Side-chain replacements in a minibinder against a LuxR-type regulator

An arginine stands out near the end of the target chain, offering both a positive charge and a long hydrocarbon stem beside a helical surface rich in valine. The target is a LuxR C-terminal-related transcriptional regulator from Nocardioides, possibly a single domain of it, and the binder is a helical protein of 94 residues.

Target sequence: MDDTATKVRIVPDRTTLNILSALARGKTVAEAATSCNVSESTLRRKIALLRRQWGVDSTVQVVVIAVRRGLI

Starting binder: SELSEEERERMVEEIYRRVRKRFPGFSPEAIKKLARFLMNDDFFRAVFPEPPKSPEEKKRQILELMFQILAYLRRKGGSLEGFVRLIEAEEEEQ

Predicted complex (target, then binder):
């Protein structure tokens, strides 16, 4: 299975997209977690999973990619 | 990654002039901080998998990214200062 190309093209679930949108608009981790009805731990876990799935090292890179692709 | 500090700042000023014309109303300081951050090779490579073939191509790619981010912020009512804070938090982590 070719996981590299698939990971770059994986569309995050709605909760993760809402988290990315909140962060991109300037909310802190605490604010984003509250607005998305998740714990900060869950928020971090979802972002870490997406970083792995997309092969990137930082939350900012994930957010920028999401913006470029129109996912948020 | 081969740009001198002086060359990077000249590119930042050129990017700022182009961004200001298309997206007036954003803080010059925030625009320049974003531009400097996007020139970081680690972040740049994650967004543009093909490396630029020239400083002019790098500038064009950064401008494209700046336009996409700022258009997003304007569309969503977000703040550039908030976006810069996200960047600064990531730098502290690294």
């Amino acid at each position: 299975m070719d996981d590299t190309a698939t990971k770059v093209r994986i569309v995050p679930d709605r909760t993760t997209l809402n988290i990315l949108s909140a962060l991109a608009r300037g909310k802190t981790v605490a604010e984003a977690a509250t607005s998305c009805n998740v714990s900060e731990s869950t928020l971090r876990r979802k972002i870490a999973l997406l970083r792995r799935q997309w092969g990137v090292d930082s939350t900012v890179q994930v957010v920028v990619i999401a913006v470029r692709r129109g996912l948020i | 990654s081969e740009l001198s500090e002086e060359e990077r700042e000249r590119m930042v000023e050129e990017i700022y002039r182009r961004v200001r014309k298309r997206f007036p109303g954003f803080s010059p300081e925030a625009i320049k901080k974003l531009a400097r951050f996007l020139m970081n090779d680690d972040f740049f490579r994650a967004v543009f998998p093909e490396p630029p073939k020239s400083p002019e191509e790098k500038k064009r790619q950064i401008l494209e990214l700046m336009f996409q981010i700022l258009a997003y912020l304007r569309r969503k009512g977000g703040s550039l200062e908030g976006f810069v804070r996200l960047i600064e938090a990531e730098e502290e982590e690294q």

All structures here are computed models, and each verdict on binding is a prediction drawn from them, not a measurement. Every variant is made from, and compared with, the reference: the best design so far, initially the starting binder. Replacements are always in the binder.

1. What does Phe43Tyr, in the binder's third helix, do? Predicted affinity is about the same. The tyrosine ring rests against target Gln61 as the phenylalanine did, and its added hydroxyl finds no hydrogen-bond partner on the target. Binder Val47 loses touch with target Arg68, at no evident cost. The reference keeps Phe43.

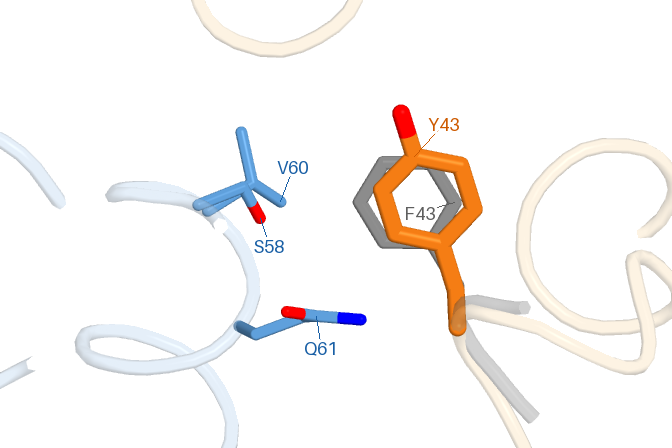
Phe43Tyr is shown with target Ser58, Val60 and Gln61, with the old side chain in gray, the new one in orange and the target's residues in blue. Each close-up shows one of several predicted models, with close polar atoms joined by dashes; the description keeps to bonds found in a majority of the models.

2. How does Gln68Met, in the fourth helix, fare? It is predicted to leave binding essentially unchanged. The binder's glutamine hydrogen-bonds to target Arg68, whereas methionine lies against that arginine and target Val67. Binder Ala46 also reaches target Val56, and the backbone of binder Val47 gains a hydrogen bond to Arg68, while binder Leu65 loses its contact with the arginine. These gains and losses may cancel, and the replacement is not kept.

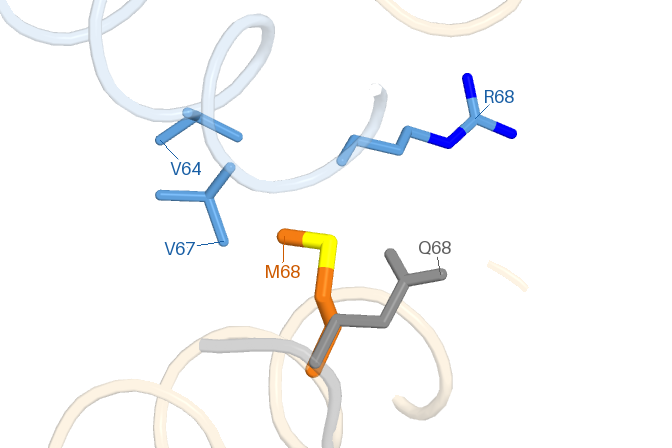
Gln68Met is shown with target Val64, Val67 and Arg68.

3. What follows from Ala46Thr, in the third helix? Predicted affinity holds level. Alanine touches target Gln61, and the larger, branched threonine touches target Val56 instead. Exchanging one small contact for another seems to bring no net benefit, so Ala46 stays.

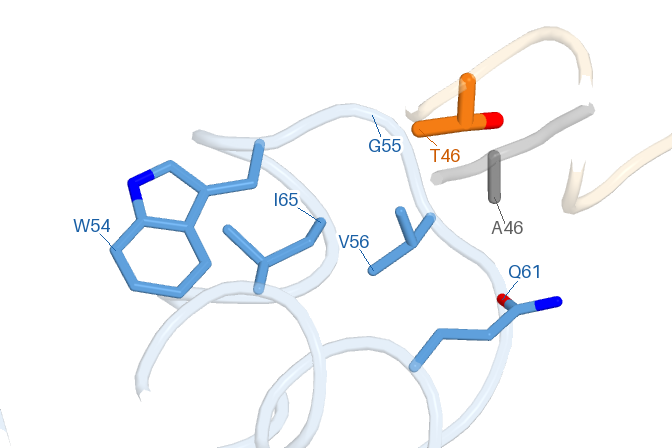
Ala46Thr is shown with target residues including Val56, Gln61 and Ile65.

4. What is the effect of Gln94Leu, at the binder's C-terminus? No real change in binding is predicted. Neither residue makes lasting contact with the target. A hydrophobic side chain generally helps an interface by being buried in it, and this one apparently has nothing to settle against. The reference stands.

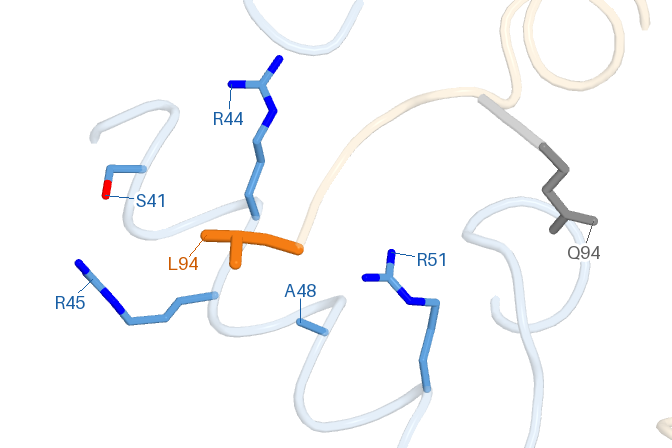
Gln94Leu is shown with target residues including Arg44, Arg45 and Ala48, with the old binder laid onto the new pose.

5. How does the design respond to Tyr72His, in the fourth helix? Predicted affinity is much as before. The binder's tyrosine hydrogen-bonds to target Ser21 and lies against target Ala24, Val67 and Ile72. The shorter histidine keeps Val67 and Ile72 but reaches neither Ser21 nor Ala24, which suggests that those more distant contacts add little. Tyr72 remains in the reference.

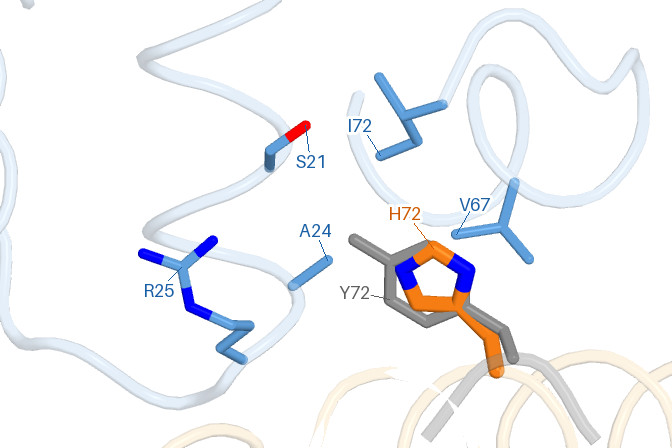
Tyr72His is shown with target Ser21, Ala24, Val67 and Ile72.

6. What happens with Phe37Trp, in the second helix? The variant is predicted to bind about as well as the reference. Phenylalanine meets target Val60, and the broader tryptophan ring extends to target Gln61 and Val64 as well. There is evidently room for it in the model, but the contacts do not explain why the wider coverage brings no gain. It is not carried forward.

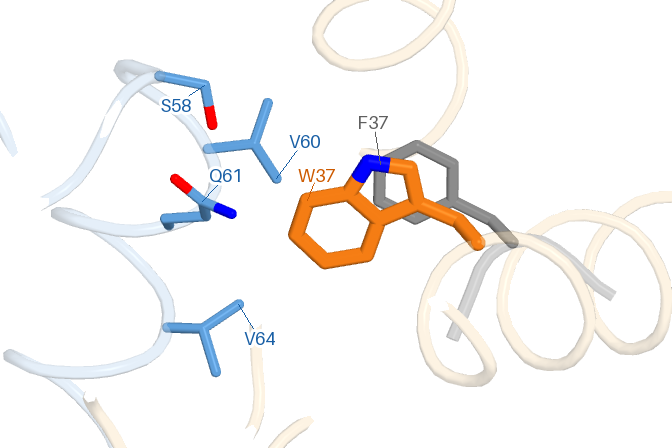
Phe37Trp is shown with target Val60, Gln61 and Val64.

7. What does Arg75Lys, in the fourth helix, change? Predicted affinity hardly moves. The arginine only grazes target Ile72, and the lysine makes no consistent contact. The positive charge is preserved and little interface is at stake, which probably accounts for the result. Arg75 stays.

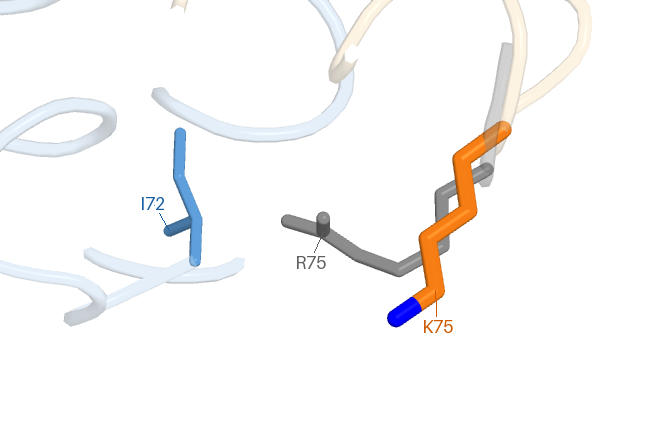
Arg75Lys is shown with target Ile72.

8. How does Asp42Gln/Tyr72Asp, spanning the third and fourth helices, compare? Together the replacements leave predicted affinity about where it was. Binder Asp42 merely brushes target Gln61, while the neutral glutamine hydrogen-bonds to target Asp57. At binder position 72, aspartate retains only target Val67, giving up Ser21, Ala24 and Ile72, and neighboring binder Leu73 comes against target Arg25. This variant alone cannot tell us whether the effects offset each other or are each negligible. Neither replacement is kept.

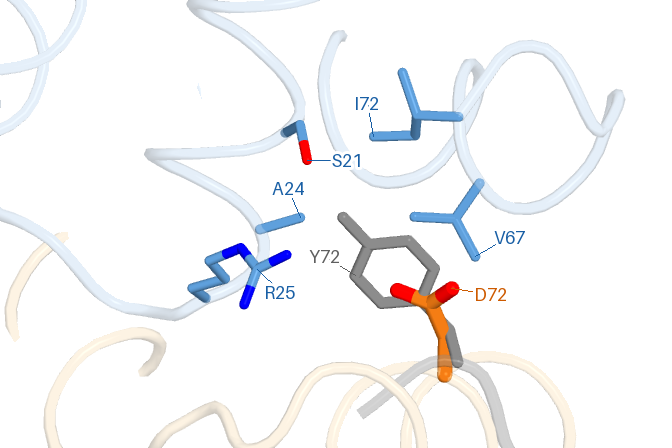
Tyr72Asp, from the Asp42Gln/Tyr72Asp variant, is shown with target Ser21, Ala24, Val67 and Ile72.

9. What does Tyr72Asp do by itself? Again, predicted affinity matches the reference. The aspartate touches only target Val67, so Asp42Gln was not needed to make up for the lost ring. Tyrosine, histidine and aspartate differ greatly in size and polarity yet fare alike, suggesting that this position contributes less than the tyrosine's reach would imply. The reference is unchanged.

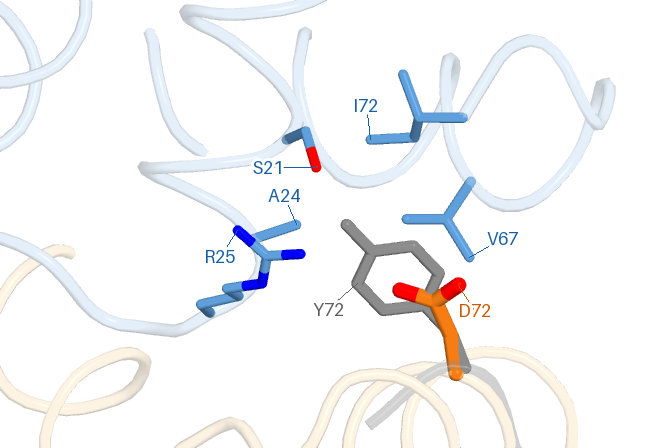
Tyr72Asp is shown with target Ser21, Ala24, Val67 and Ile72.

10. What comes of Leu65Tyr/Glu90Pro, in the fourth and fifth helices? The pair is predicted to weaken binding. Tyrosine lies against target Arg68 as leucine did, though binder Val47 loses that arginine. Binder Glu90 sits against target Ser58, Thr59 and Val60 and hydrogen-bonds to the side chain and backbone of Thr59, whereas proline makes no stable contact. Proline lacks a carboxylate and tends to disrupt helices, making it a plausible cause, but this variant cannot divide the blame. Both replacements are dropped.

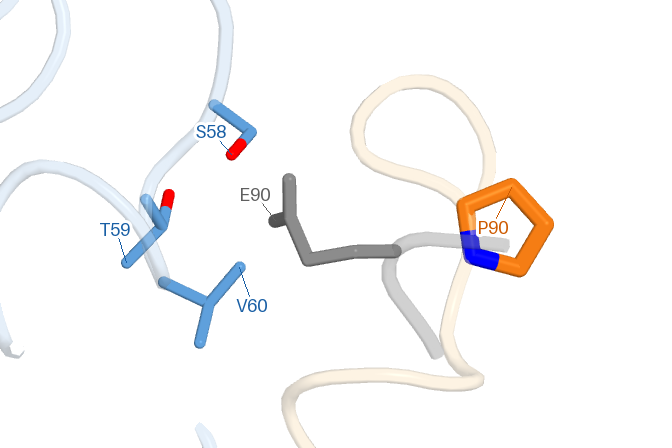
Glu90Pro, from the Leu65Tyr/Glu90Pro variant, is shown with target Ser58, Thr59 and Val60.

11. How does Ile87Ser, in the fifth helix, turn out? Predicted affinity shows no clear shift. The small, polar serine still touches target Val60. Binder Phe37 and Leu86 also meet that valine in the reference, which may make the isoleucine's bulk dispensable. Ile87 is retained.

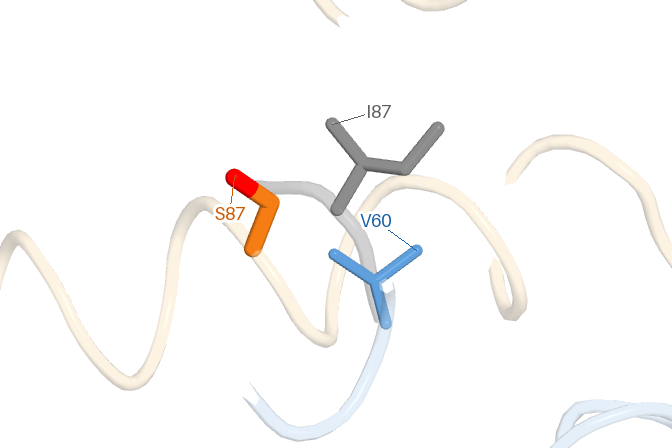
Ile87Ser is shown with target Val60.

12. What is the result of Gln68Tyr/Ile69Leu, at adjacent positions in the fourth helix? Binding is predicted to be about as strong as before. Tyrosine lies along target Arg68 in place of the glutamine's hydrogen bond, and leucine adds target Val67 to the isoleucine's contact with target Val64. Meanwhile binder Val47 and Phe48 both lose Arg68. Coverage of the arginine seems to be redistributed without net gain, and the pair is not kept.

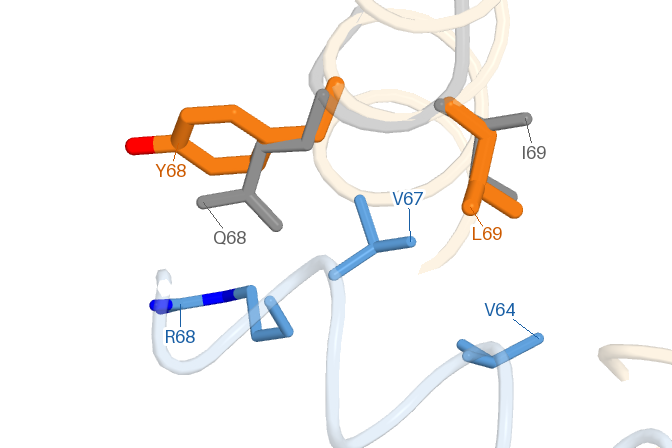
Gln68Tyr/Ile69Leu is shown with target Val64, Val67 and Arg68.

13. What does Leu65Tyr do by itself? Predicted affinity is lower. Both side chains rest against target Arg68, so the contacts do not explain the loss. Perhaps the larger, rigid ring fits this space less well than leucine. Since this replacement is unfavorable alone, the decline in variant 10 cannot simply be assigned to proline. Leu65 stays.

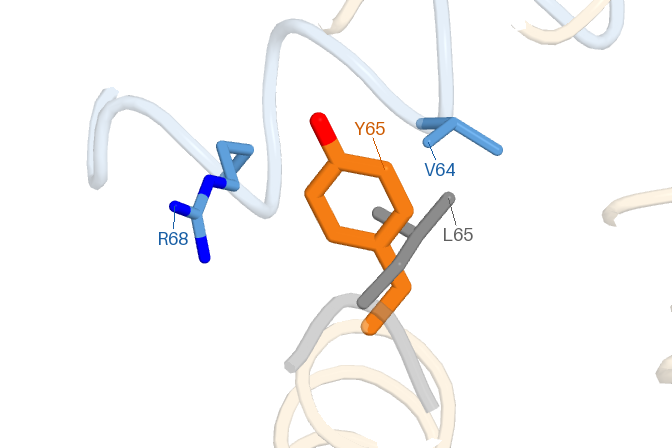
Leu65Tyr is shown with target Val64 and Arg68.

14. Where does Gln68Ala leave the design? Its predicted affinity is on a par with the reference. Alanine cannot form the glutamine's hydrogen bond to target Arg68 and only skims target Val67. As with methionine here, the backbone of binder Val47 picks up a hydrogen bond to the arginine. The glutamine's bond therefore appears replaceable, but with no advantage to alanine, Gln68 stays.

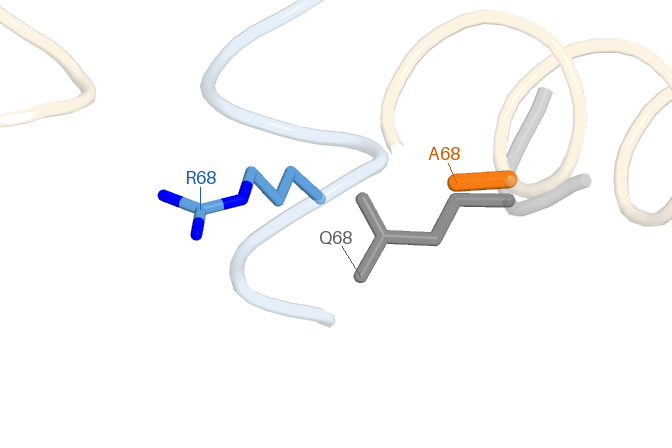
Gln68Ala is shown with target Arg68.

15. What does Gly78Ala/Glu90Asp, in a loop and the fifth helix, do? Predicted affinity is higher. Glycine scarcely reaches target Arg25, while alanine's methyl group rests against it. Aspartate keeps the glutamate's contacts with target Ser58, Thr59 and Val60. It gives up the hydrogen bond to the Thr59 side chain but bonds to the backbone of both Thr59 and Val60. Binder Leu86 also gains target Val63. Backbone NH groups at the start of a helix are good partners for a carboxylate, and the shorter side chain may let the surfaces sit closer. Neither replacement is tried alone, so the credit belongs to the pair, which becomes part of the new reference.

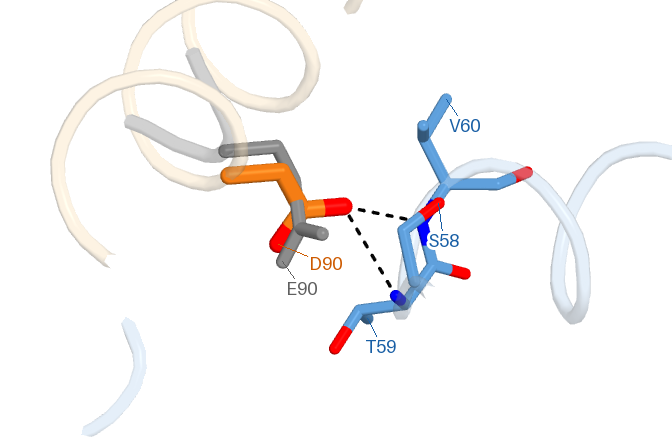
Glu90Asp, from the Gly78Ala/Glu90Asp variant, is shown with target Ser58, Thr59 and Val60.

16. How does Phe43Thr/Leu65Tyr fare against this reference? Predicted affinity is much lower. Binder Phe43 here covers target Gln61 and Val64, whereas threonine hydrogen-bonds to Gln61. Tyrosine keeps the leucine's contact with target Arg68, adds target Val64, and hydrogen-bonds to the backbone of target Val64 and Ile65. Binder Val47 shifts from Arg68 to Val64, binder Glu64 loses its salt bridge to Arg68, and binder Phe83 loses target Val60. The new hydrogen bonds may not repay the burial of polar groups on this largely nonpolar surface. Leu65Tyr is a likely contributor given variant 13, but the threonine's share is unknown. Neither is kept.

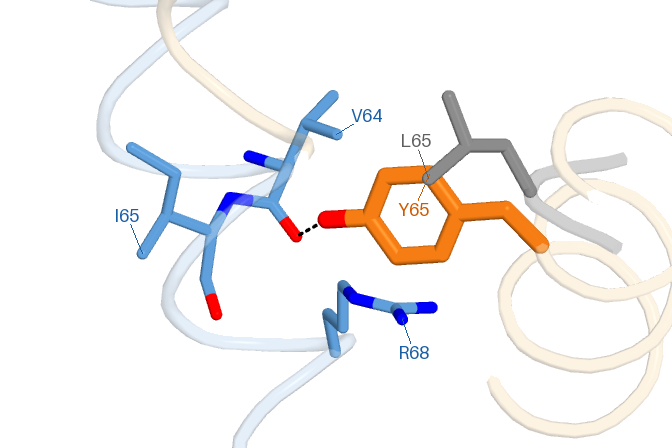
Leu65Tyr, from the Phe43Thr/Leu65Tyr variant, is shown with target Val64, Ile65 and Arg68.

17. What is the effect of Phe43Val? It is predicted to strengthen binding. Where phenylalanine covers target Gln61 and Val64, valine makes only glancing contact with Gln61. The gains appear nearby: binder Val47 settles against target Val64 and Ile65, and binder Leu65 reaches Val64. Target Arg68 loses its contact with the Val47 side chain, its salt bridge with binder Glu64 and its side-chain hydrogen bond with binder Gln68. Removing the ring probably lets neighboring aliphatic groups close onto the target helix, outweighing those losses. Threonine is similar in size, but it is polar and came with Leu65Tyr, so variant 16 does not contradict this reading. Phe43Val is kept.

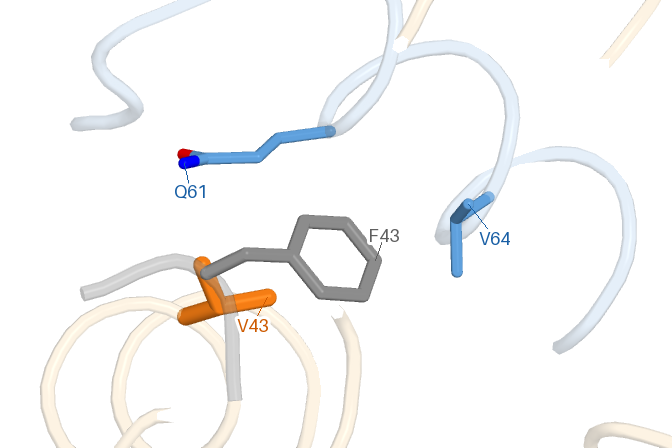
Phe43Val is shown with target Gln61 and Val64.

The best design overall is Phe43Val/Gly78Ala/Glu90Asp. Its predicted affinity is much higher than that of the starting binder, and its interface is modeled with confidence.

Final binder: SELSEEERERMVEEIYRRVRKRFPGFSPEAIKKLARFLMNDDVFRAVFPEPPKSPEEKKRQILELMFQILAYLRRKGASLEGFVRLIEADEEEQ

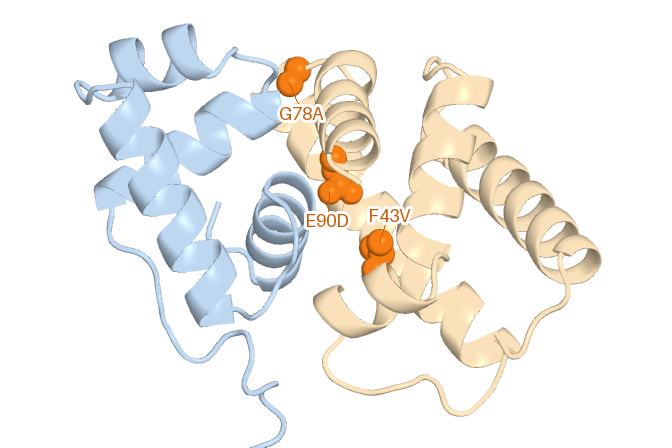
The whole final complex is shown with the target in pale blue, the binder in pale orange and the side chains that differ from the start as orange spheres.

For this target, the predictions favor close nonpolar contact along the helix bearing Val60, Val63, Val64 and Ile65. In the final model, binder Phe37 and Leu86 cover Val60, Phe83 and Leu86 cover Val63, and Val47, Leu65, Ile69 and Phe83 gather around Val64, with Val47 also reaching Ile65. Several of these binder positions are never varied, so their importance is inferred from the structure. Target Arg68 is flanked by binder Phe48 and Leu65 and hydrogen-bonds to the Val47 backbone, and its salt bridge appears expendable.

The predictions prefer a small nonpolar valine at binder position 43 and leucine at 65. They also favor, as a pair, alanine at 78 against target Arg25 and aspartate at 90 beside target Ser58 and Val60, although the aspartate's backbone hydrogen bonds are not evident in the final model. Binder positions 68 and 72 tolerate quite different side chains, and the replacements tried at 37, 46, 75, 87 and 94 bring no predicted benefit. The clearest thing to avoid is tyrosine at 65, which accompanies lower predicted affinity every time it appears. Proline at 90 and threonine at 43 warrant caution, but each is seen only alongside that tyrosine. Added bulk or a new hydrogen bond is not in itself enough to raise predicted affinity here, and a smaller side chain that lets its neighbors fit can do more.